Client: The target is M1-352, from Paenibacillus, possibly just one domain of it. Where does this antibody Fv sit on it?

Target: MEITLKQVSREYTVYGGTIKDEKIYYSYMVRVEGGDVSQAVIMEMVNGLPLAVTEKTFKEIVSRIEQRIRQNESL

Starting design: VH: EVQLQQSGPELEKPGASVKISCKASGYTFTDYDMNWVKQSNGKSLEWIGNINPGDGGTSYNQKFKGRATLTVDKSSSTAYMQLKSLTSEDSAVYYCARNLFKTSALGYWGQGTTLTVSS VL: DIQMTQSPASLSASVGETVTITCRASKNIYPFLAWYQQKQGKSPQLLVYNAALLAEGVPSRFSGSGSGTQFSLKINSLQPEDFGSYYCQHTFDKPLTFGGGTKLEIK

Modelled complex:
């Protein structure tokens, strides 16, 4: 799973970006406090249309984003 | 099925305290924050605060800090809101509400508890 | 605190019309905004979260849009069961704050 990180704010710790998992594209935006996601938006992008993901997929992607952010902060 | 069942209507005098309960079922109680919302005059909605049932951590709207106390009983999956030093302005409907996962949108609401404060 | 300014405060419309309710945030709240419907005598119910995602069971005639500071809720082909009050709420930061509400009356 490839997750891009693009910091989209300087007033808050907010990341936005895309996630590519084989042929599936997700768009995401997260607010982060202390390395943990406090608010998240995750959408599957199908032909340019945003779709909600299942709760299972949401939880998995949030966990992966948190891991990616912690790796970035330790570098 | 997620359900939030609140305690019944309360009638109190100014200066008293009240404690409203919210019993949760249909999900893992400790995985989601519980929020409390005041509705005045059937219109205005105000967020009172929330509590993380896993660790007891709380956040309060400054307007209610010092008067509202949020607690949980994990063994009964019940959240409580206590409001002290009541005035007639506290007459309102009070809701408990649970957020979605990692999203503070309030996906599930209790039925509301009417509080009347009169002399 | 982030202030939410909702308009209009009330509106009347006929069955079958399309209506739009707007909400403005005093700060950038990104897409972290929810919409609720409250029918008289009932609890609020979540309609839209994260600006544009429909809550489970919400009819597709409802749609949300916007980001940053400007947001809208649109109801296409208004039905009799859609009357009631509508509220926006930001979900970005604490305290969570609500718009002043819009009362929708069906002619």
């Amino acid at each position: 799973m490839e997750i891009t990180l693009k910091q989209v704010s300087r007033e808050y710790t907010v990341y936005g970006g895309t996630i590519k998992d084989e042929k599936i594209y997700y768009s995401y935006m997260v607010r982060v406090e202390g390395g943990d996601v406090s608010q998240a938006v995750i959408m599957e992008m199908v032909n340019g249309l945003p779709l909600a993901v299942t709760e299972k997929t949401f939880k998995e992607i949030v966990s992966r984003i948190e891991q990616r952010i912690r790796q970035n902060e330790s570098l | 099925e997620v359900q939030l069942q609140q305690s019944g209507p309360e009638l109190e005098k100014p200066g008293a305290s009240v404690k409203i309960s919210c019993k949760a079922s249909g999900y893992t109680f400790t995985d989601y924050d519980m929020n409390w919302v005041k509705q005045s005059n059937g219109k205005s909605l105000e967020w009172i605060g929330n509590i993380n049932p896993g660790d007891g951590g709380t956040s309060y709207n400054q307007k209610f800090k010092g008067r509202a106390t949020l607690t949980v009983d994990k063994s009964s999956s019940t959240a409580y809101m206590q409001l002290k030093s009541l005035t007639s302005e506290d007459s309102a409907v009070y809701y408990c509400a649970r957020n979605l996962f990692k999203t503070s949108a309030l996906g599930y609401w209790g039925q509301g508890t009417t509080l009347t404060v009169s002399s | 605190d982030i202030q939410m300014t909702q308009s209009p405060a009330s509106l009347s419309a006929s069955v079958g019309e399309t209506v739009t309710i707007t909400c403005r945030a005093s700060k950038n709240i990104y897409p972290f905004l929810a919409w609720y419907q409250q029918k008289q005598g009932k609890s609020p119910q979540l309609l839209v979260y994260n600006a544009a995602l429909l809550a489970e069971g919400v009819p597709s005639r409802f749609s949300g849009s916007g980001s940053g500071t400007q947001f809208s809720l649109k109801i296409n082909s208004l039905q009799p069961e859609d009357f009631g009050s509508y509220y926006c709420q930001h979900t970005f930061d604490k305290p969570l704050t609500f718009g002043g509400g819009t009362k929708l009356e069906i002619k």

Consultant: It covers a strand surface that includes target M29, R31 and Q39 to M43, plus a helix bearing F58, K59 and V62. VH reaches the helix and the strand edge, while VL lies across the strands. All structures and binding effects here are computed, and none has been tested by experiment. Numbering is sequential along each chain; binder residues carry VH or VL, and unmarked residues are the target's. Each trial builds on the best design so far, the parent sequence.

Client: What does VH F101K with VL K27Y do?

Consultant: The pair is predicted to be tolerated, leaving the parent sequence unchanged. Lysine gives up the phenylalanine's packing against F58 and K59, while the tyrosine hydrogen-bonds to E11 and rests against Y12. Loss and gain may offset each other.

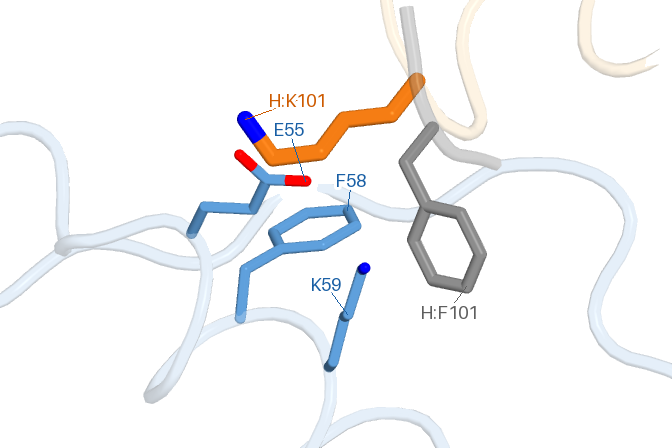
VH F101K near target E55, F58 and K59, with the old side chain gray, the new one orange and target residues blue. Dashes in these pictures mark polar contacts in a single prediction; the discussion ignores those that don't recur across predictions.

Client: And VH S104G with VL N50Y/L53D?

Consultant: That is expected to reduce affinity. The swaps remove side chains that hydrogen-bond to Q39 and the A40 backbone, and a leucine lying against M43 and A52. No reliable pose emerges, so the cause stays uncertain.

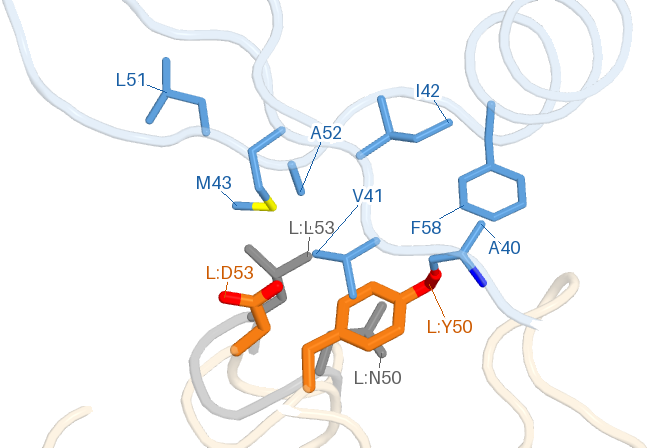
VL N50Y/L53D with target A40, V41, M43 and A52.

Client: What about VH F101W with VL L53D?

Consultant: Predicted binding is about the same, so neither is kept. Tryptophan holds F58 and K59 and also reaches V62, whereas aspartate loses the leucine's contact with M43 and A52. Elsewhere, VL K27 gains a salt bridge to E11, but hydrogen bonds from VH to E55, A40 and Q39 are lost.

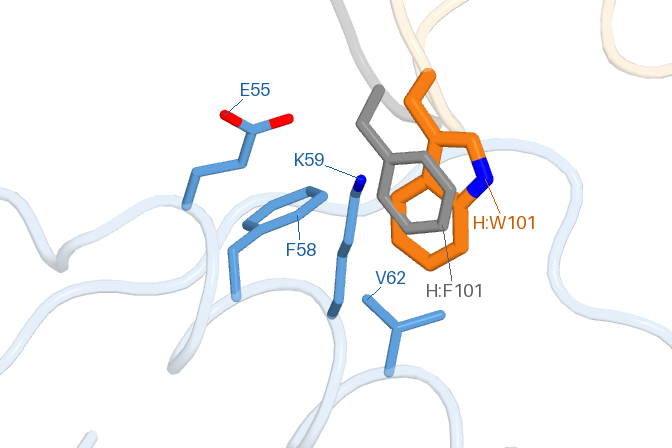
VH F101W beside target F58, K59 and V62.

Client: How does VL L53M/D93E fare?

Consultant: It is computed to be neutral, and the parent sequence stands. Methionine retains A52 but not M43. Glutamate trades the aspartate's salt bridge with R31 for a hydrogen bond to Y12, so keeping a charge need not keep its partner.

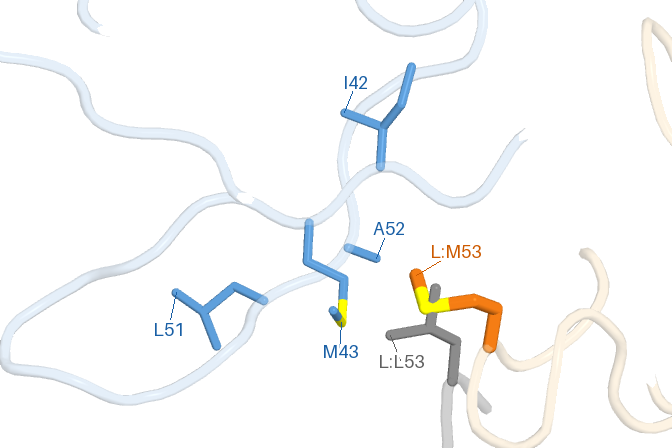
VL L53M near target M43, L51 and A52.

Client: What happens with VH K102L/S104L?

Consultant: This design is predicted to bind more tightly and becomes the parent sequence. VH L102 gives up the lysine's salt bridge to E66 and hydrogen bond to V37, but keeps the backbone pairing with A40 and nestles against A40, F58 and V62. VH L104 lies against Q39 instead of hydrogen-bonding to it. Covering nonpolar surface between strand and helix plausibly outweighs the lost polar contacts, though neither swap is isolated.

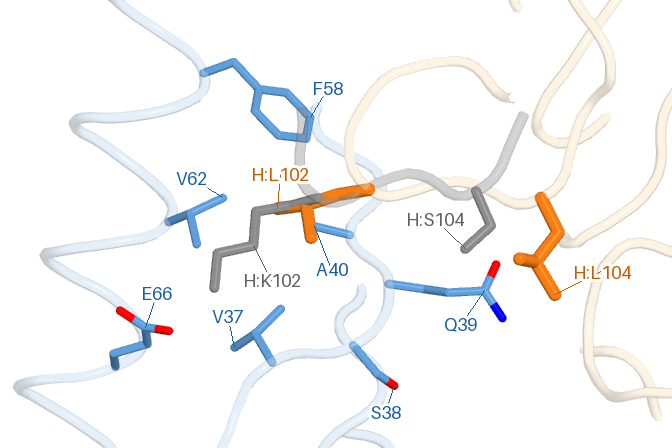
VH K102L/S104L among target Q39, A40, F58, V62 and E66.

Client: And VH F101W/L104I with VL P31S?

Consultant: It is far less likely to bind, by the model, and has no dependable pose. The replaced residues contact F58, K59, Q39 and M29. Since the tryptophan is tolerated in an earlier trial, suspicion leans toward isoleucine's branching near the backbone or the polar serine beside M29.

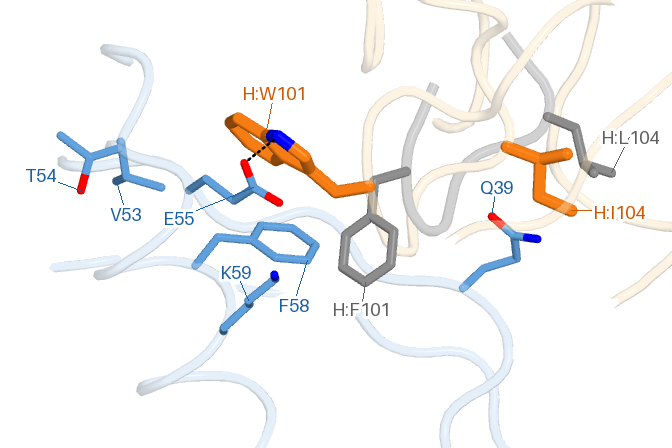
VH F101W/L104I with target Q39, E55, F58 and K59.

Client: What of VH L102F with VL F32Q?

Consultant: Expected affinity hardly moves, and the parent sequence stays. The new phenylalanine keeps the leucine's contacts and extends to V37 and Q39. Glutamine replaces ring packing on M29, Q39 and V41 with a hydrogen bond to Q39. Extra packing in VH may compensate for less in VL.

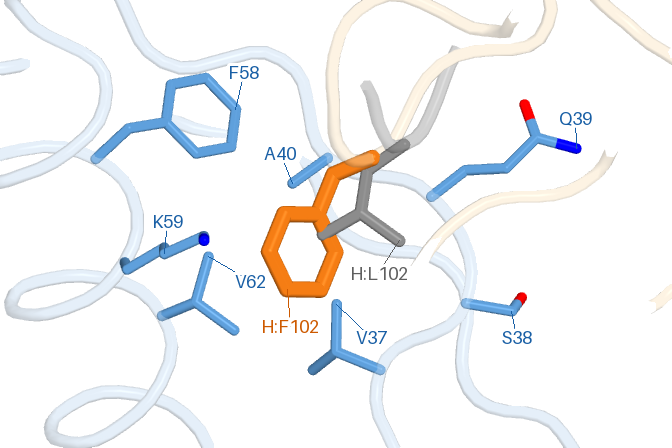
VH L102F among target V37, Q39, A40, F58 and V62.

Client: How about VH L102I with VL Y30F/Y49F?

Consultant: The combination is predicted to be severely damaging. In the parent sequence, VH L102 sits between strand and helix, VL Y30 covers V14 and M29, and framework residue VL Y49 grazes A52. The swaps look conservative, and with no trustworthy pose, contacts cannot explain the drop.

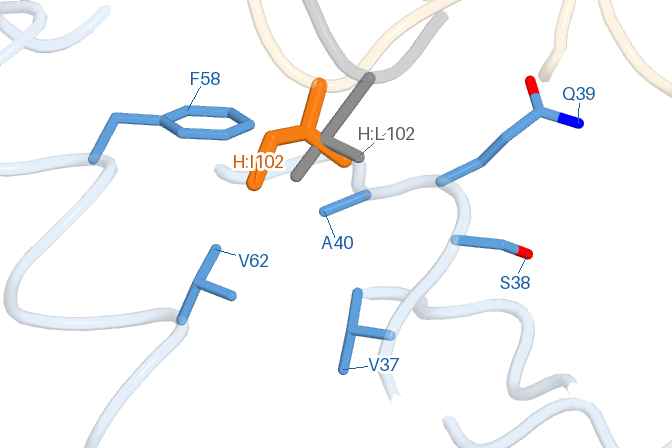
VH L102I beside target A40, F58 and V62.

Client: What does VL Y30L/L53W/F92E give?

Consultant: It is predicted to bind much more weakly, with no convincing placement. Packing is altered at V14 and M29, at the patch from M43 to A52, and at Y12 and R31. Losing aromatic rings or adding tryptophan's bulk could each contribute.

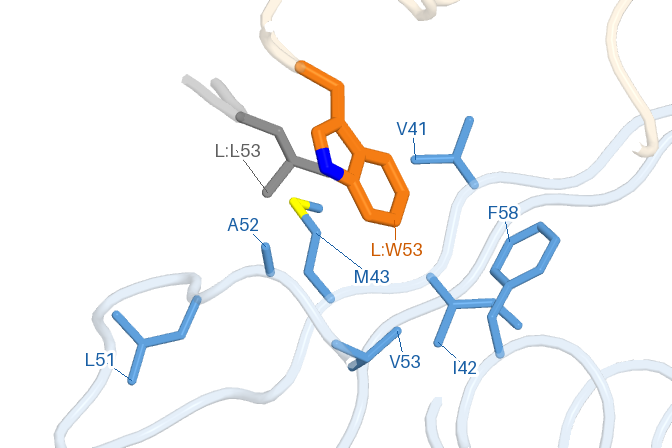
VL L53W near target V41, M43, L51 and A52.

Client: And VH L104E with VL N50H/D93E?

Consultant: This trial is computed to be unfavorable. VH E104 still lies against Q39 and VL H50 against V41, but VL E93 again leaves R31 for Y12, and VL Y30 loses V14. Because VL D93E is tolerated in another pairing, the charge at VH 104 or the histidine may matter more.

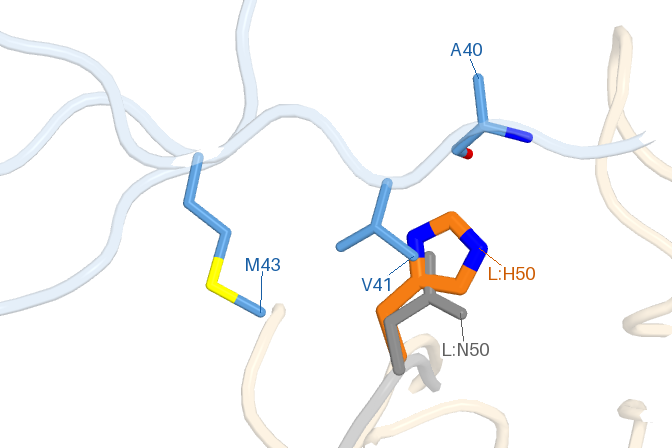
VL N50H beside target A40, V41 and M43.

Client: What about VH F101Y with VL N50Y/L53V?

Consultant: These swaps are expected to reduce affinity sharply. The old residues contact the helix, V41 and the patch around M43; the new ones cannot be placed with confidence. VL N50Y also appears in an earlier variant lacking a reliable pose, hinting that tyrosine crowds the space beside V41.

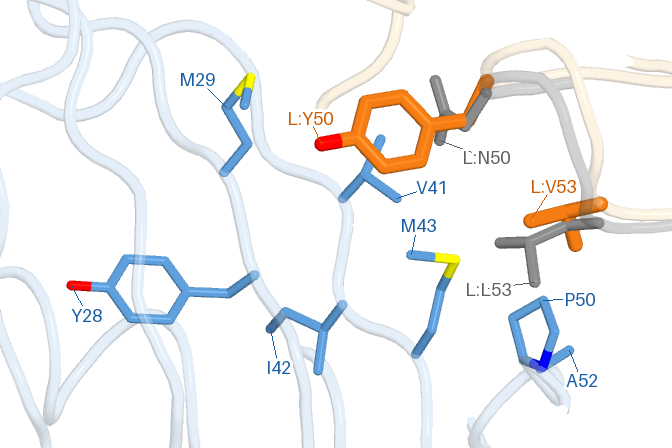
VL N50Y/L53V with target M29, V41, M43, P50 and A52.

Client: How does VH L104G with VL F32Y do?

Consultant: By the model, it is less likely to bind. Glycine has no side chain to lay against Q39, and tyrosine keeps Q39 and V41 but loses M29. Packing on V14 and R31 also diminishes, so thinner coverage of the strands is a plausible cause.

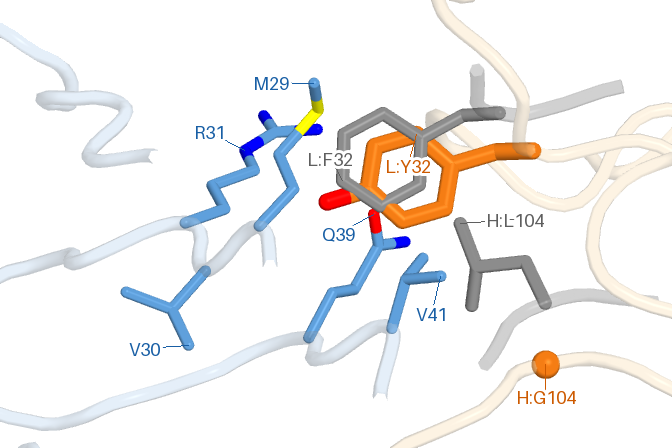
VL F32Y and VH L104G near target M29, R31, Q39 and V41.

Client: And VH F101L with VL P31F?

Consultant: Together they are predicted to be tolerated, without displacing the parent sequence. Leucine still meets F58 and K59, and phenylalanine takes over the proline's contact with M29. Reaching the helix apparently does not require a ring at VH 101.

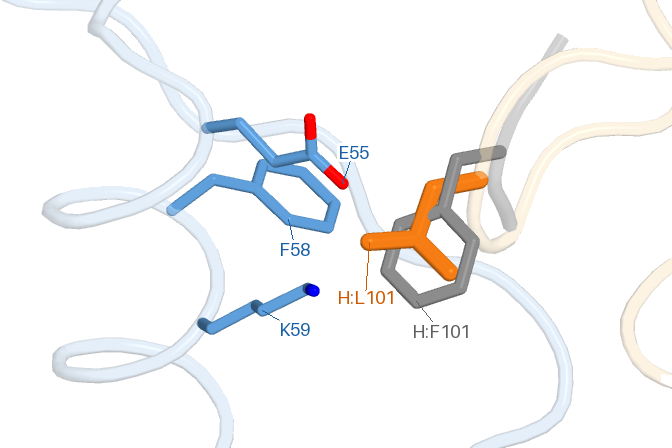
VH F101L beside target E55, F58 and K59.

Client: What comes of VH F101K with VL L53F?

Consultant: Weaker binding is predicted. Lysine makes no lasting contact with the helix, and the new phenylalanine meets V41 and M43 while giving up P50, L51 and A52. Unlike in the earlier lysine trial, there is no VL K27Y that might make up for the loss.

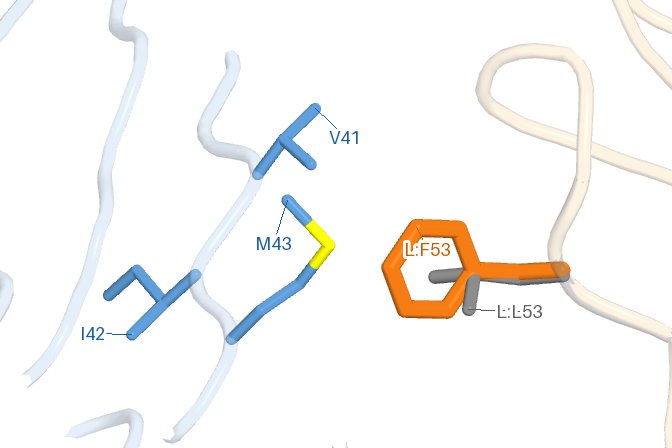
VL L53F near target V41, I42 and M43, with the old binder laid onto the new pose.

Client: What about VL F32T/D93W?

Consultant: The pair is computed to be unfavorable. Threonine only brushes M29, Q39 and V41, which the larger ring covers, and tryptophan rests on Y12 in place of the salt bridge to R31. Either loss could be responsible.

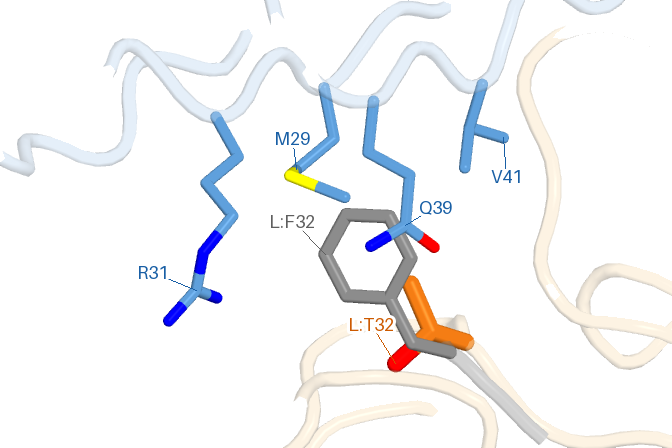
VL F32T among target M29, R31, Q39 and V41.

Client: And VL P31L/K94R?

Consultant: This is expected to enhance affinity, and both swaps enter the parent sequence. Leucine spans M29 and V41, where proline meets only M29. Arginine just grazes R10, while the lysine has no stable contact. Broader hydrophobic packing seems the likelier explanation, but the swaps are not separated.

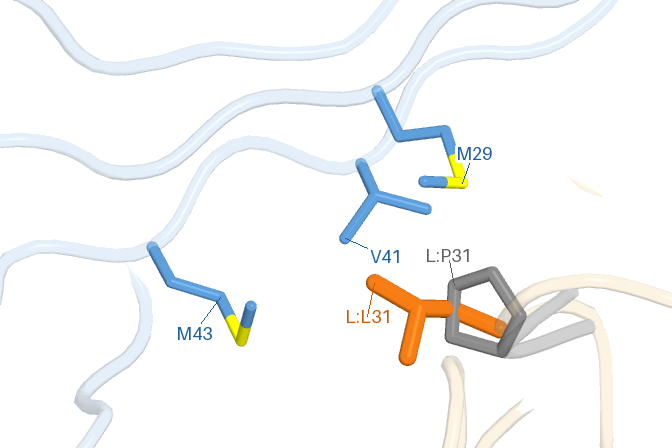
VL P31L beside target M29, V41 and M43.

Client: What does VH P53T/F101Y with VL I29V do?

Consultant: It is predicted to be advantageous and becomes the parent sequence. Tyrosine meets F58 and K59 just as phenylalanine does, and the other positions have no steady target contact before or after. VL A52 newly touches target P50, but the contacts do not clearly explain the gain; a shift in loop shape is possible.

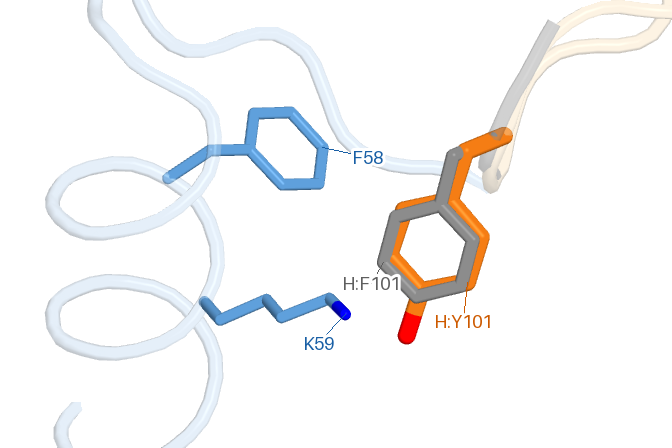
VH F101Y with target F58 and K59.

Client: How about VH N99S/A105W with VL L53I?

Consultant: It is about as likely to bind, by the model, so the swaps are not carried forward. Isoleucine keeps M43, P50, L51 and A52, and neither VH position engages the target before or after. Their neighbors do change: VH Y32 and VH L100 gain E55, while VH Y101 loses F58 and K59 and VH L102 loses its packing on A40.

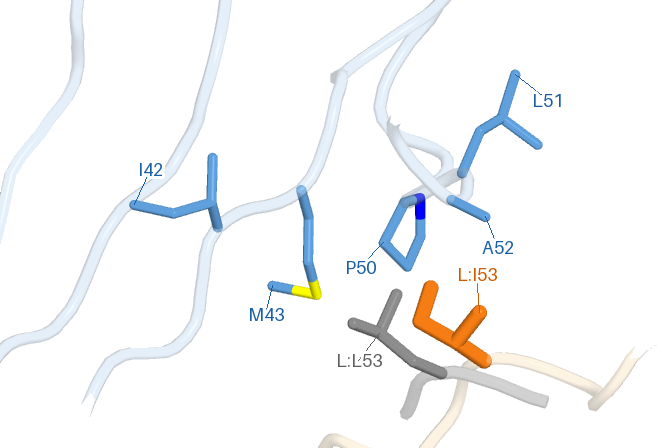
VL L53I near target M43, P50, L51 and A52.

Client: Which design is best overall?

Consultant: The one carrying VH P53T/F101Y/K102L/S104L and VL I29V/P31L/K94R. It is predicted to bind far more tightly than the start, with moderate confidence in the modeled interface.

Final design: VH: EVQLQQSGPELEKPGASVKISCKASGYTFTDYDMNWVKQSNGKSLEWIGNINTGDGGTSYNQKFKGRATLTVDKSSSTAYMQLKSLTSEDSAVYYCARNLYLTLALGYWGQGTTLTVSS VL: DIQMTQSPASLSASVGETVTITCRASKNVYLFLAWYQQKQGKSPQLLVYNAALLAEGVPSRFSGSGSGTQFSLKINSLQPEDFGSYYCQHTFDRPLTFGGGTKLEIK

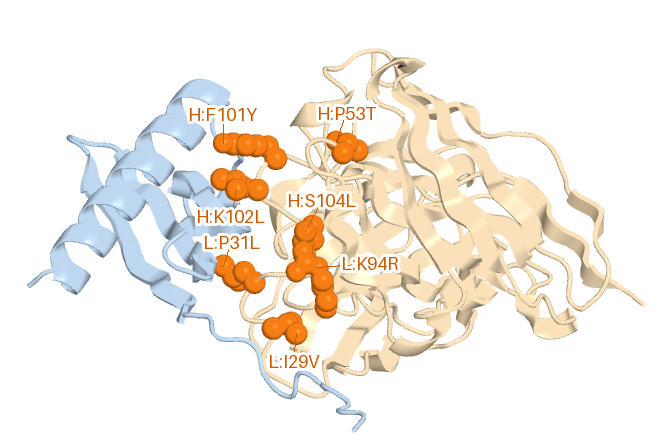
The whole final complex, with the target pale blue, the binder pale orange and side chains that differ from the start as orange spheres.

Client: So what does this target want from a binder?

Consultant: The predictions favor nonpolar packing around backbone hydrogen bonds, made from VH 102 to A40 and from VL T91 and VL F92 to Q39. In VH, that means leucine at VH 102 against A40, F58 and V62, paired with leucine at VH 104 over Q39. VH 101 suits a side chain that can rest on F58 and K59: tyrosine in the best design, with phenylalanine, tryptophan and leucine also making those contacts.

Across the strands, they favor aromatic rings at VL 30, VL 32 and VL 92, leucine at VL 31 over M29 and V41, and leucine or isoleucine at VL 53 on M43, P50, L51 and A52. Aspartate at VL 93 supplies salt bridges to R10 and R31.

They argue against glycine at VH 104, rings in place of VL N50, and replacing VL Y30. Even isoleucine for leucine at VH 102 or VH 104 appears only in designs predicted to be much weaker. Each of these warnings comes from combined swaps, so the blame on any one position remains an inference.